Side-chain changes in a minibinder against a Massilia DUF6973 protein

One arginine stands apart at this site, far along the chain from the other residues, which cluster in a mostly helical stretch near the N-terminus. The target was a DUF6973 domain-containing protein from Massilia, possibly just one domain of it, and the binder was a 91-residue miniprotein. All structures and binding effects here were predicted from computer models, with nothing measured.

Target sequence: MTTTYAELFQKLTASEKIHLALFPEQAAVIKRSAQRALLESELRFPGSRRNTPGDAFRHCFWSALLARDIGYASALRYTNAHEAFPDNPPDEKAMDLHNNAVGLSIGRYGGPNQILILRCVDALRTGRLKIIER

Starting binder: VSFFDDSDEDDEEIQRLRRRFERRRGDDGGTAEIIREFARENNIEVTDDDVRFLVSLSPDTVANALSLLRAFWSRDPRAFFRAIGALVLVI

In silico complex, binder last:
Amino acid sequence: MTTTYAELFQKLTASEKIHLALFPEQAAVIKRSAQRALLESELRFPGSRRNTPGDAFRHCFWSALLARDIGYASALRYTNAHEAFPDNPPDEKAMDLHNNAVGLSIGRYGGPNQILILRCVDALRTGRLKIIER
Amino acid sequence: VSFFDDSDEDDEEIQRLRRRFERRRGDDGGTAEIIREFARENNIEVTDDDVRFLVSLSPDTVANALSLLRAFWSRDPRAFFRAIGALVLVI
Repeated sequence: MTTTYAELFQKLTASEKIHLALFPEQAAVIKRSAQRALLESELRFPGSRRNTPGDAFRHCFWSALLARDIGYASALRYTNAHEAFPDNPPDEKAMDLHNNAVGLSIGRYGGPNQILILRCVDALRTGRLKIIER
Repeated sequence: VSFFDDSDEDDEEIQRLRRRFERRRGDDGGTAEIIREFARENNIEVTDDDVRFLVSLSPDTVANALSLLRAFWSRDPRAFFRAIGALVLVI
């Protein structure tokens, strides 16, 4: 528990920083939604790592929460910004953008957290989310 | 009052930036170049998508956003969170 906000800020992509400067009122919601998506992913997929089903669910659900809570346009812009970091392997970036898009479509029409979770789980179970083998 | 001189220069620089954007209103290419120049001078990384979005905004909005970015790129996250009013929500 030694991570400071200085350390968190330095981990944001340049595009994320620009978004937060333009829409500062969204910062708390973006942070809380990321924390909630991580929590729900860990509960359902303990010990999950990058490029796993748990990670696909996390991207889907985070994007769904954002689309619901800050609107589709801002959510699309921010999730694109999140993936725009240096050295993001192109196939992993494409996977994450795909899973974000599924989540955005789920969340854009609203609904309580439990419904969004169930729809992201269903997307995972029915093969709508992309997962790269190893 | 020497301790406040840097703050006054920053405000004047931002007002000059706002005036440059206003003179270029409707000139997307010229506005984009001003944004890229500011980013280079302040060691701020921007993508082509970022620049296109910033060009679509009003001069006041862009100048305010660039002012916040300059402050935060200096690695002073308390200034960032204080400026966006998120300090209460993140503690």

In the starting model, that arginine, the target's Arg77, formed a salt bridge with Asp50 in binder helix 3. Helix 4 lay over target Lys17, Ile18 and Ala21, while helix 5 reached target Tyr5, Phe9 and Pro24. Every change below was made in the binder and compared with the parent, meaning the best design up to that point.

The first mutant combined F53I, F72M, R75G and V90H, which seemed to diminish predicted affinity sharply. In the parent, Phe53 rested against target Leu22, Phe23 and Arg77, Phe72 against Phe9, and Val90 against Lys31, while loop residue Arg75 only grazed Gln10. The mutant could not be placed reliably on the target, so there were no new contacts to inspect and no single change to blame.

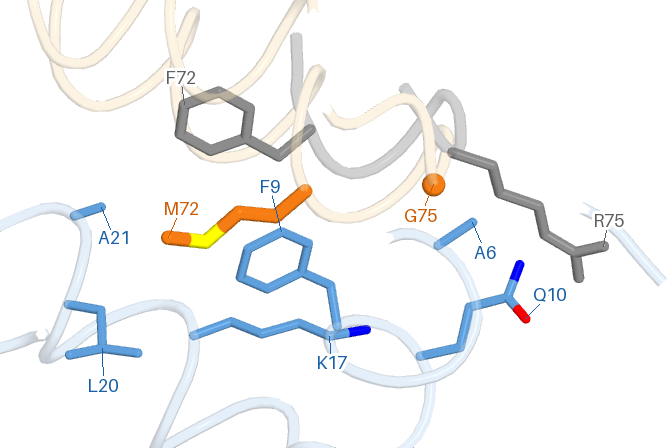
F72M and R75G near target Phe9, Gln10 and Lys17, with old side chains in gray, new ones in orange and target residues in blue. Throughout, dashed lines are the polar contacts of just the one model drawn; the discussion ignores those that don't recur across predictions.

Carrying I84F, the binder was predicted to bind worse than the parent. Ile84 in helix 5 had sat against target Pro24. The phenylalanine only brushed Pro24 and Tyr5, and the binder shifted. Presumably the larger ring found no good seat with its neighbours as they were.

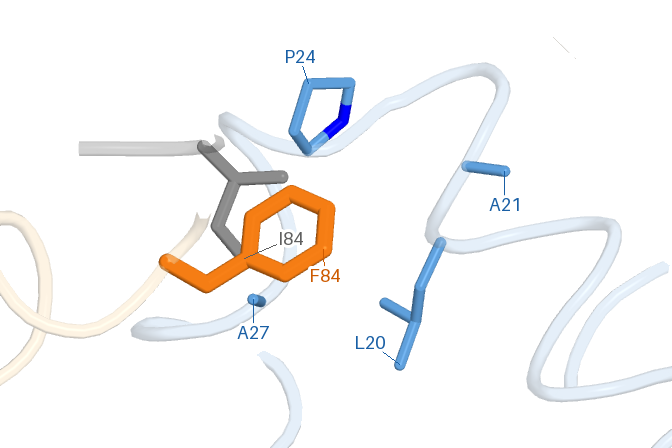
I84F beside target Leu20, Pro24 and Ala27.

The V88L mutant was expected to associate far less readily than the parent. Val88 in helix 5 had no steady contact, whereas leucine reached target Lys31. The binder moved, bringing its Leu87 onto Pro24 but taking Ile84 off it and Pro77 off target Ala6. The longer side chain may have gained its contact by displacing the rest of the helix.

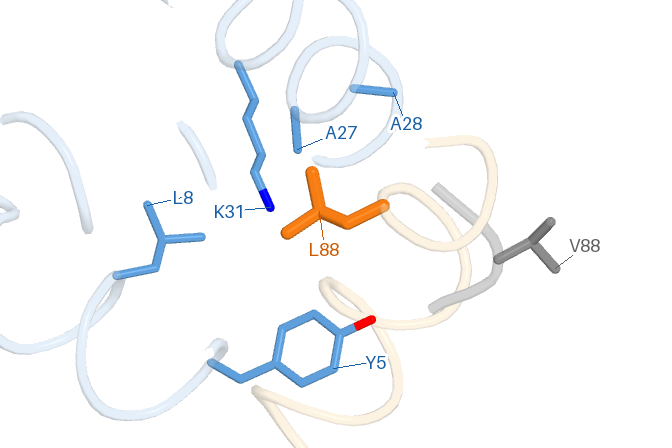
V88L near target Tyr5, Ala28 and Lys31, with the old binder laid onto the new pose.

Together, P77Y, F80L, F81E and I84F were likely beneficial for predicted binding, and this mutant became the parent. All four lie in helix 5. Pro77 had touched target Tyr5 and Ala6, and the tyrosine covered Ala6 and Phe9. Leu80 kept the old phenylalanine's contact with Phe9 but gave up Leu20, and Glu81 stayed against Tyr5. Phe84 now spread across Leu20, Pro24 and Ala27.

The pose shifted too. Binder Phe72 gained target Leu12 and Leu20, and Leu68 gained Pro24, while Asp50 lost its hydrogen bond to Ser15 and Leu57 left Leu22. Since I84F had hurt alone, context evidently mattered. Perhaps shrinking residue 80 made room for a ring one turn away, but the credit belongs to the set.

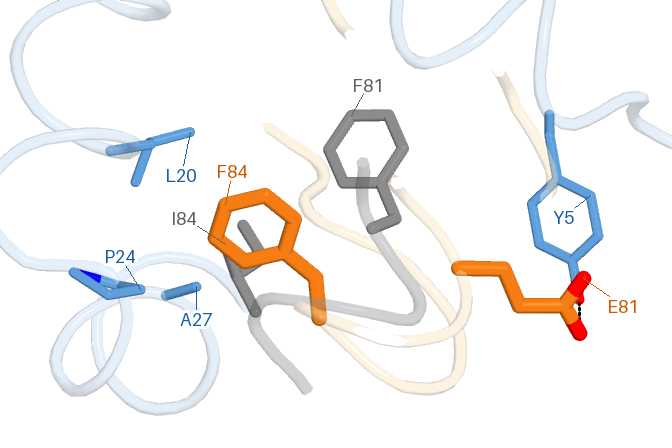
I84F and F81E with target Tyr5, Leu20, Pro24 and Ala27, the old binder laid onto the new pose.

L80M seemed to cut predicted affinity heavily. Leu80 had touched only target Phe9, and methionine added Tyr5. The binder shifted and recovered some earlier contacts, including the Ser15 hydrogen bond, but Tyr77 came off Phe9, Phe72 off Leu12 and Leu68 off Pro24. A compact, branched leucine probably supported this arrangement better than a long, flexible chain.

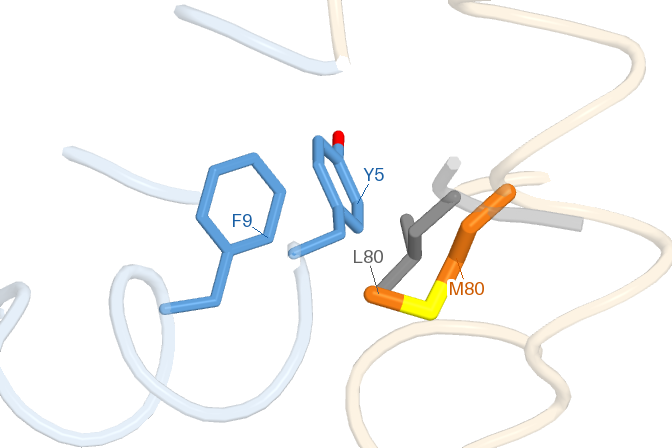
L80M next to target Tyr5 and Phe9.

With F72M on its own, the binder was modelled as binding worse than the parent. Phe72 in helix 4 had lain among target Phe9, Leu12, Lys17 and Leu20. Methionine lost Leu12 and picked up Ala21, and as the pose moved, binder Phe53 left Phe23 and Tyr77 left Phe9. A flat, rigid ring appeared to fill this largely hydrophobic patch better.

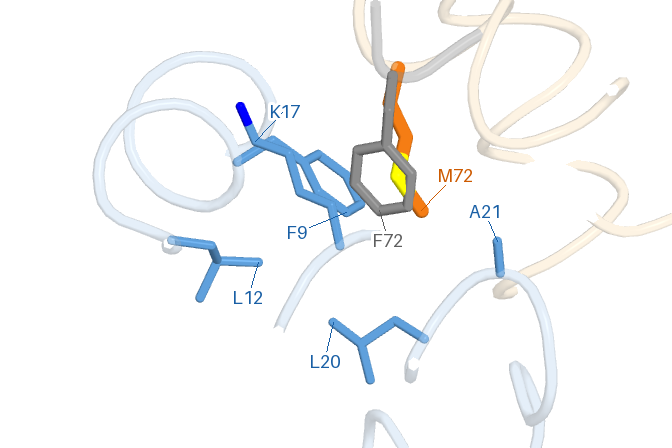
F72M among target Phe9, Leu12, Lys17, Leu20 and Ala21.

The A65S mutant was predicted to associate more readily than the parent, and took its place. Both alanine and serine at this helix 4 position made only glancing contact with target Ala21 and Leu22, so this comparison did not explain the gain. Serine does add a hydroxyl with little bulk, which could suit a spot close to the target's backbone.

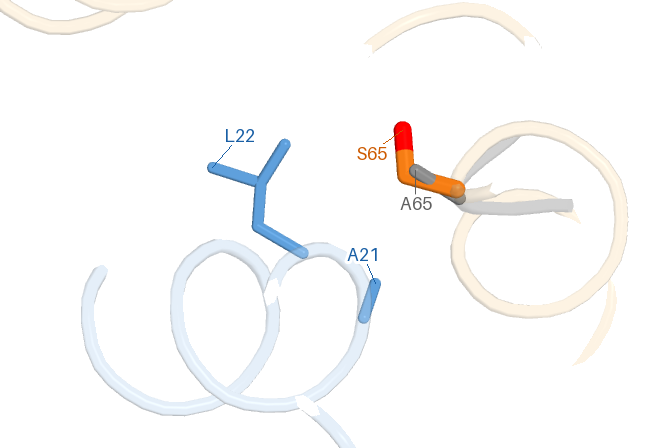
A65S beside target Ala21 and Leu22.

V1L with F53I was likely helpful to modelled binding, and both were carried forward. Neither valine nor leucine at the binder's N-terminus held a steady contact. In helix 3, Phe53 had been touching target Leu22 and Phe23, and isoleucine kept both while adding Arg77. That makes F53I the more plausible contributor, although it was never tested alone. Its presence here also suggested that it need not have caused the first mutant's loss.

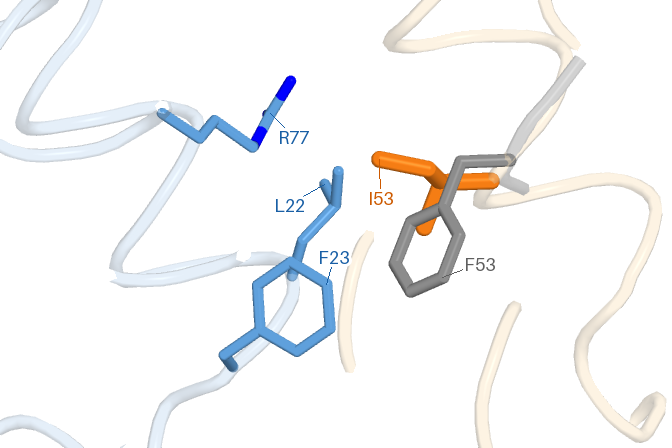
F53I with target Leu22, Phe23 and Arg77, the old binder laid onto the new pose.

The combination of L54W, L80E, L87A and L89M seemed to weaken predicted affinity severely, and the parent stayed. Leu54 had packed against target Leu22, Leu80 against Phe9 and Leu87 against Ala28, with Leu89 just skimming Tyr5. No trustworthy pose emerged for the mutant. A charge beside Phe9 and a bulky indole beside Leu22 were both reasonable suspects, but their effects could not be separated.

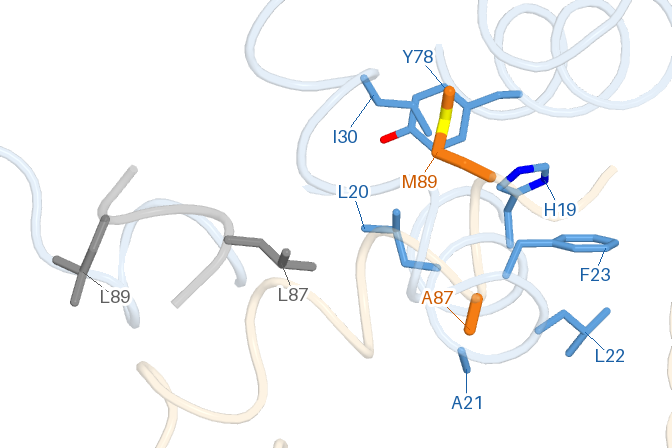
L87A and L89M with target residues including Leu20, Leu22, Phe23 and Ile30, the mutant laid onto the parent's pose.

Carrying L89D, the binder was expected to bind much like the parent, which was kept. Leu89, near the end of helix 5, had only a faint contact with target Tyr5, and aspartate had no steady one. Binder Ser65 also slipped off Leu22. Position 89 probably lay too far to the edge for a charge to matter.

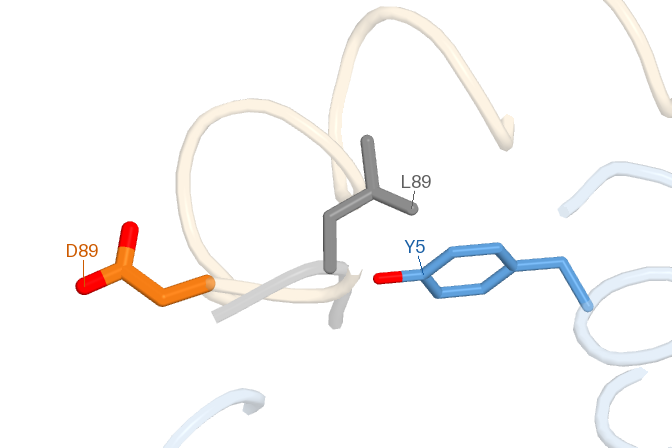
L89D near target Tyr5.

The mutant with F72W, G85V, L87W and L89V was predicted to associate far less readily than the parent. Trp72 retained target Phe9, Lys17 and Leu20 but lost the phenylalanine's contacts with Leu12 and Ala21. Gly85 had made a backbone hydrogen bond to Tyr5, which vanished with valine. Residue 87 moved from Ala28 to Pro24, and Val89 lost the light touch on Tyr5. Elsewhere, binder Tyr77 lost a hydrogen bond to Gln10 and Ser65 left Leu22. Added bulk at 72 or 85 may have spoiled a close fit, though neither was isolated.

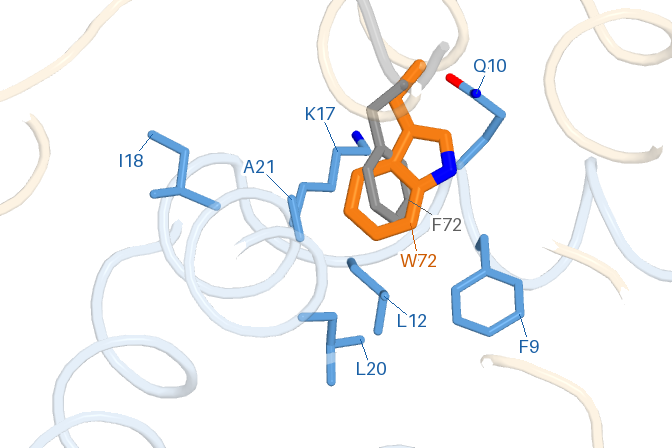
F72W among target Phe9, Leu12, Lys17, Leu20 and Ala21.

D49E with L87F was likely neutral for predicted binding and was not adopted. Glutamate preserved the salt bridge that Asp49 in helix 3 made with target Arg77, although binder Ile53 lost touch with that arginine. Phe87 covered Ala27 as well as the leucine's Ala28, with no evident net benefit.

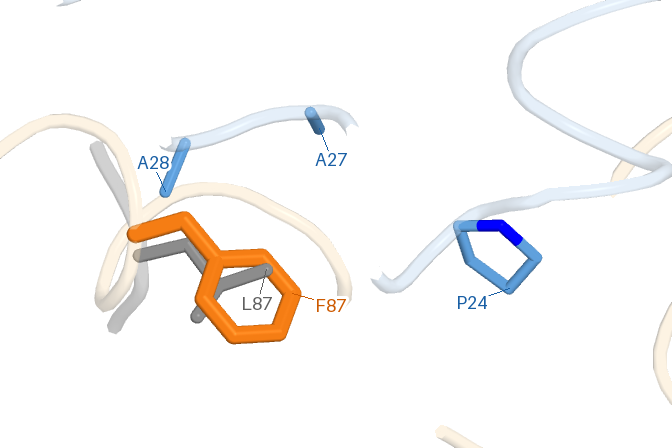
L87F beside target Pro24, Ala27 and Ala28.

L87V with L89A seemed to leave predicted affinity intact, so the parent remained. Valine also reached both target Ala27 and Ala28, and Ala89 skimmed Tyr5 as leucine had. Taken with the previous mutant, this suggested that the two target alanines offered a shallow surface that accepted hydrophobic side chains of quite different sizes.

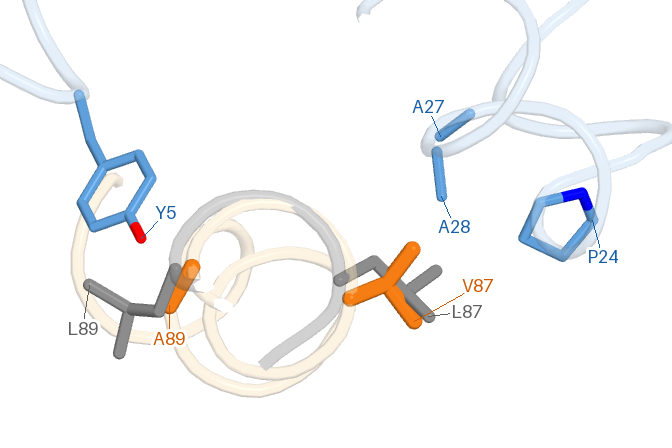
L87V and L89A near target Tyr5, Ala27 and Ala28.

With L80W, the binder was computed to bind worse than the parent. Tryptophan kept the leucine's contact with target Phe9 and added Ala6, and binder Leu87 gained Pro24. However, binder Tyr77 lost Ala6, Phe9 and its hydrogen bond to Gln10. As with methionine, reaching further from position 80 apparently came at the expense of the neighbouring tyrosine.

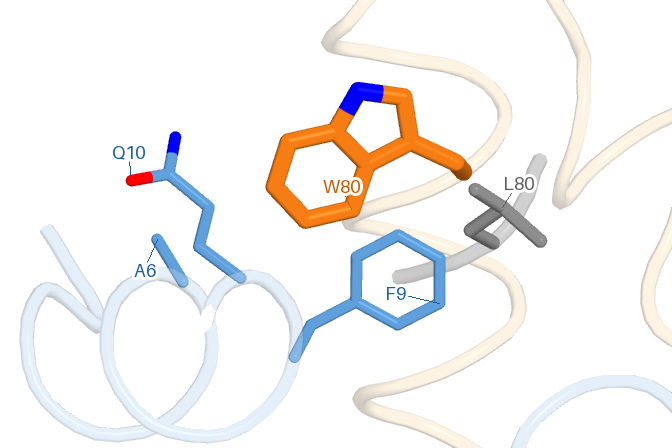
L80W with target Ala6, Phe9 and Gln10, the old binder laid onto the new pose.

The D50E mutant was expected to associate less readily than the parent. Asp50 had both rested on target Ile18 and paired with Arg77, and glutamate kept only the Ile18 contact. Binder Ile53 also lost Phe23 and Arg77, and Ser65 lost Leu22. The charge was unchanged, so the extra methylene probably put the carboxylate in the wrong place for the salt bridge.

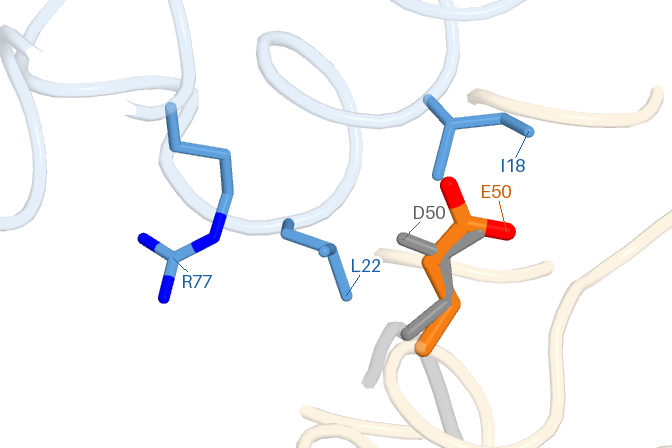
D50E with target Ile18, Leu22 and Arg77.

V90Q was likely neutral for modelled binding and was not retained. Val90 had touched target Lys31 in the starting design but had no steady contact in this parent, and neither did glutamine. Binder Ser65 again came off Leu22, apparently at little cost.

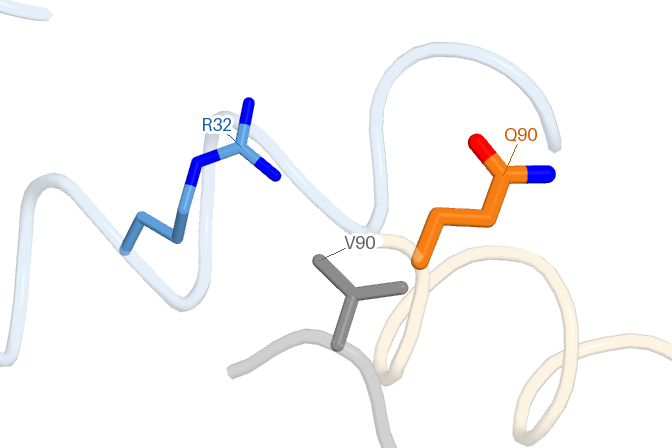
V90Q near target Arg32.

The best design overall was therefore the one carrying V1L, F53I, A65S, P77Y, F80L, F81E and I84F. It was predicted to bind far better than the start, with a confidently modelled interface. In that model, the binder's Ser65 hydrogen-bonded to the backbone of target Ala21, a possible reason for the earlier gain from serine.

Final binder: LSFFDDSDEDDEEIQRLRRRFERRRGDDGGTAEIIREFARENNIEVTDDDVRILVSLSPDTVANSLSLLRAFWSRDYRALERAFGALVLVI

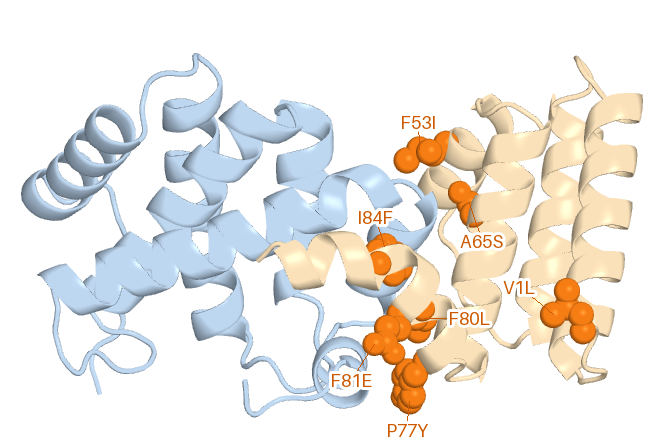
The whole final complex, with the target in pale blue, the binder in pale orange and side chains that differ from the start as orange spheres.

For this target, the predictions favored a closely fitted hydrophobic cluster around its Phe9, Leu20 and Pro24. On the binder, that meant phenylalanine at 72, leucine at 80, and the Tyr77 and Phe84 that arrived with that leucine, the tyrosine also hydrogen-bonding to target Gln10. Leu68, Leu69 and Trp73 extended the surface over target Lys17, Ile18 and Ala21, though they were never varied. At the other end, the models favored a small serine at 65, hydrophobic Ile53 and Leu54 against target Leu22, and acids at 49 and 50 facing target Arg77, with aspartate preferred at 50.

The predictions argued against methionine at 72, methionine or tryptophan at 80, glutamate at 50 and, at least in the starting design, leucine at 88 or phenylalanine at 84 without its companion changes. Gly85 looked worth keeping for its close approach to target Tyr5, on weaker evidence. Positions 87, 89 and 90 were more forgiving. Several mutants gained a contact and still fell in predicted affinity, so the models favored side chains that fit without displacing their neighbours.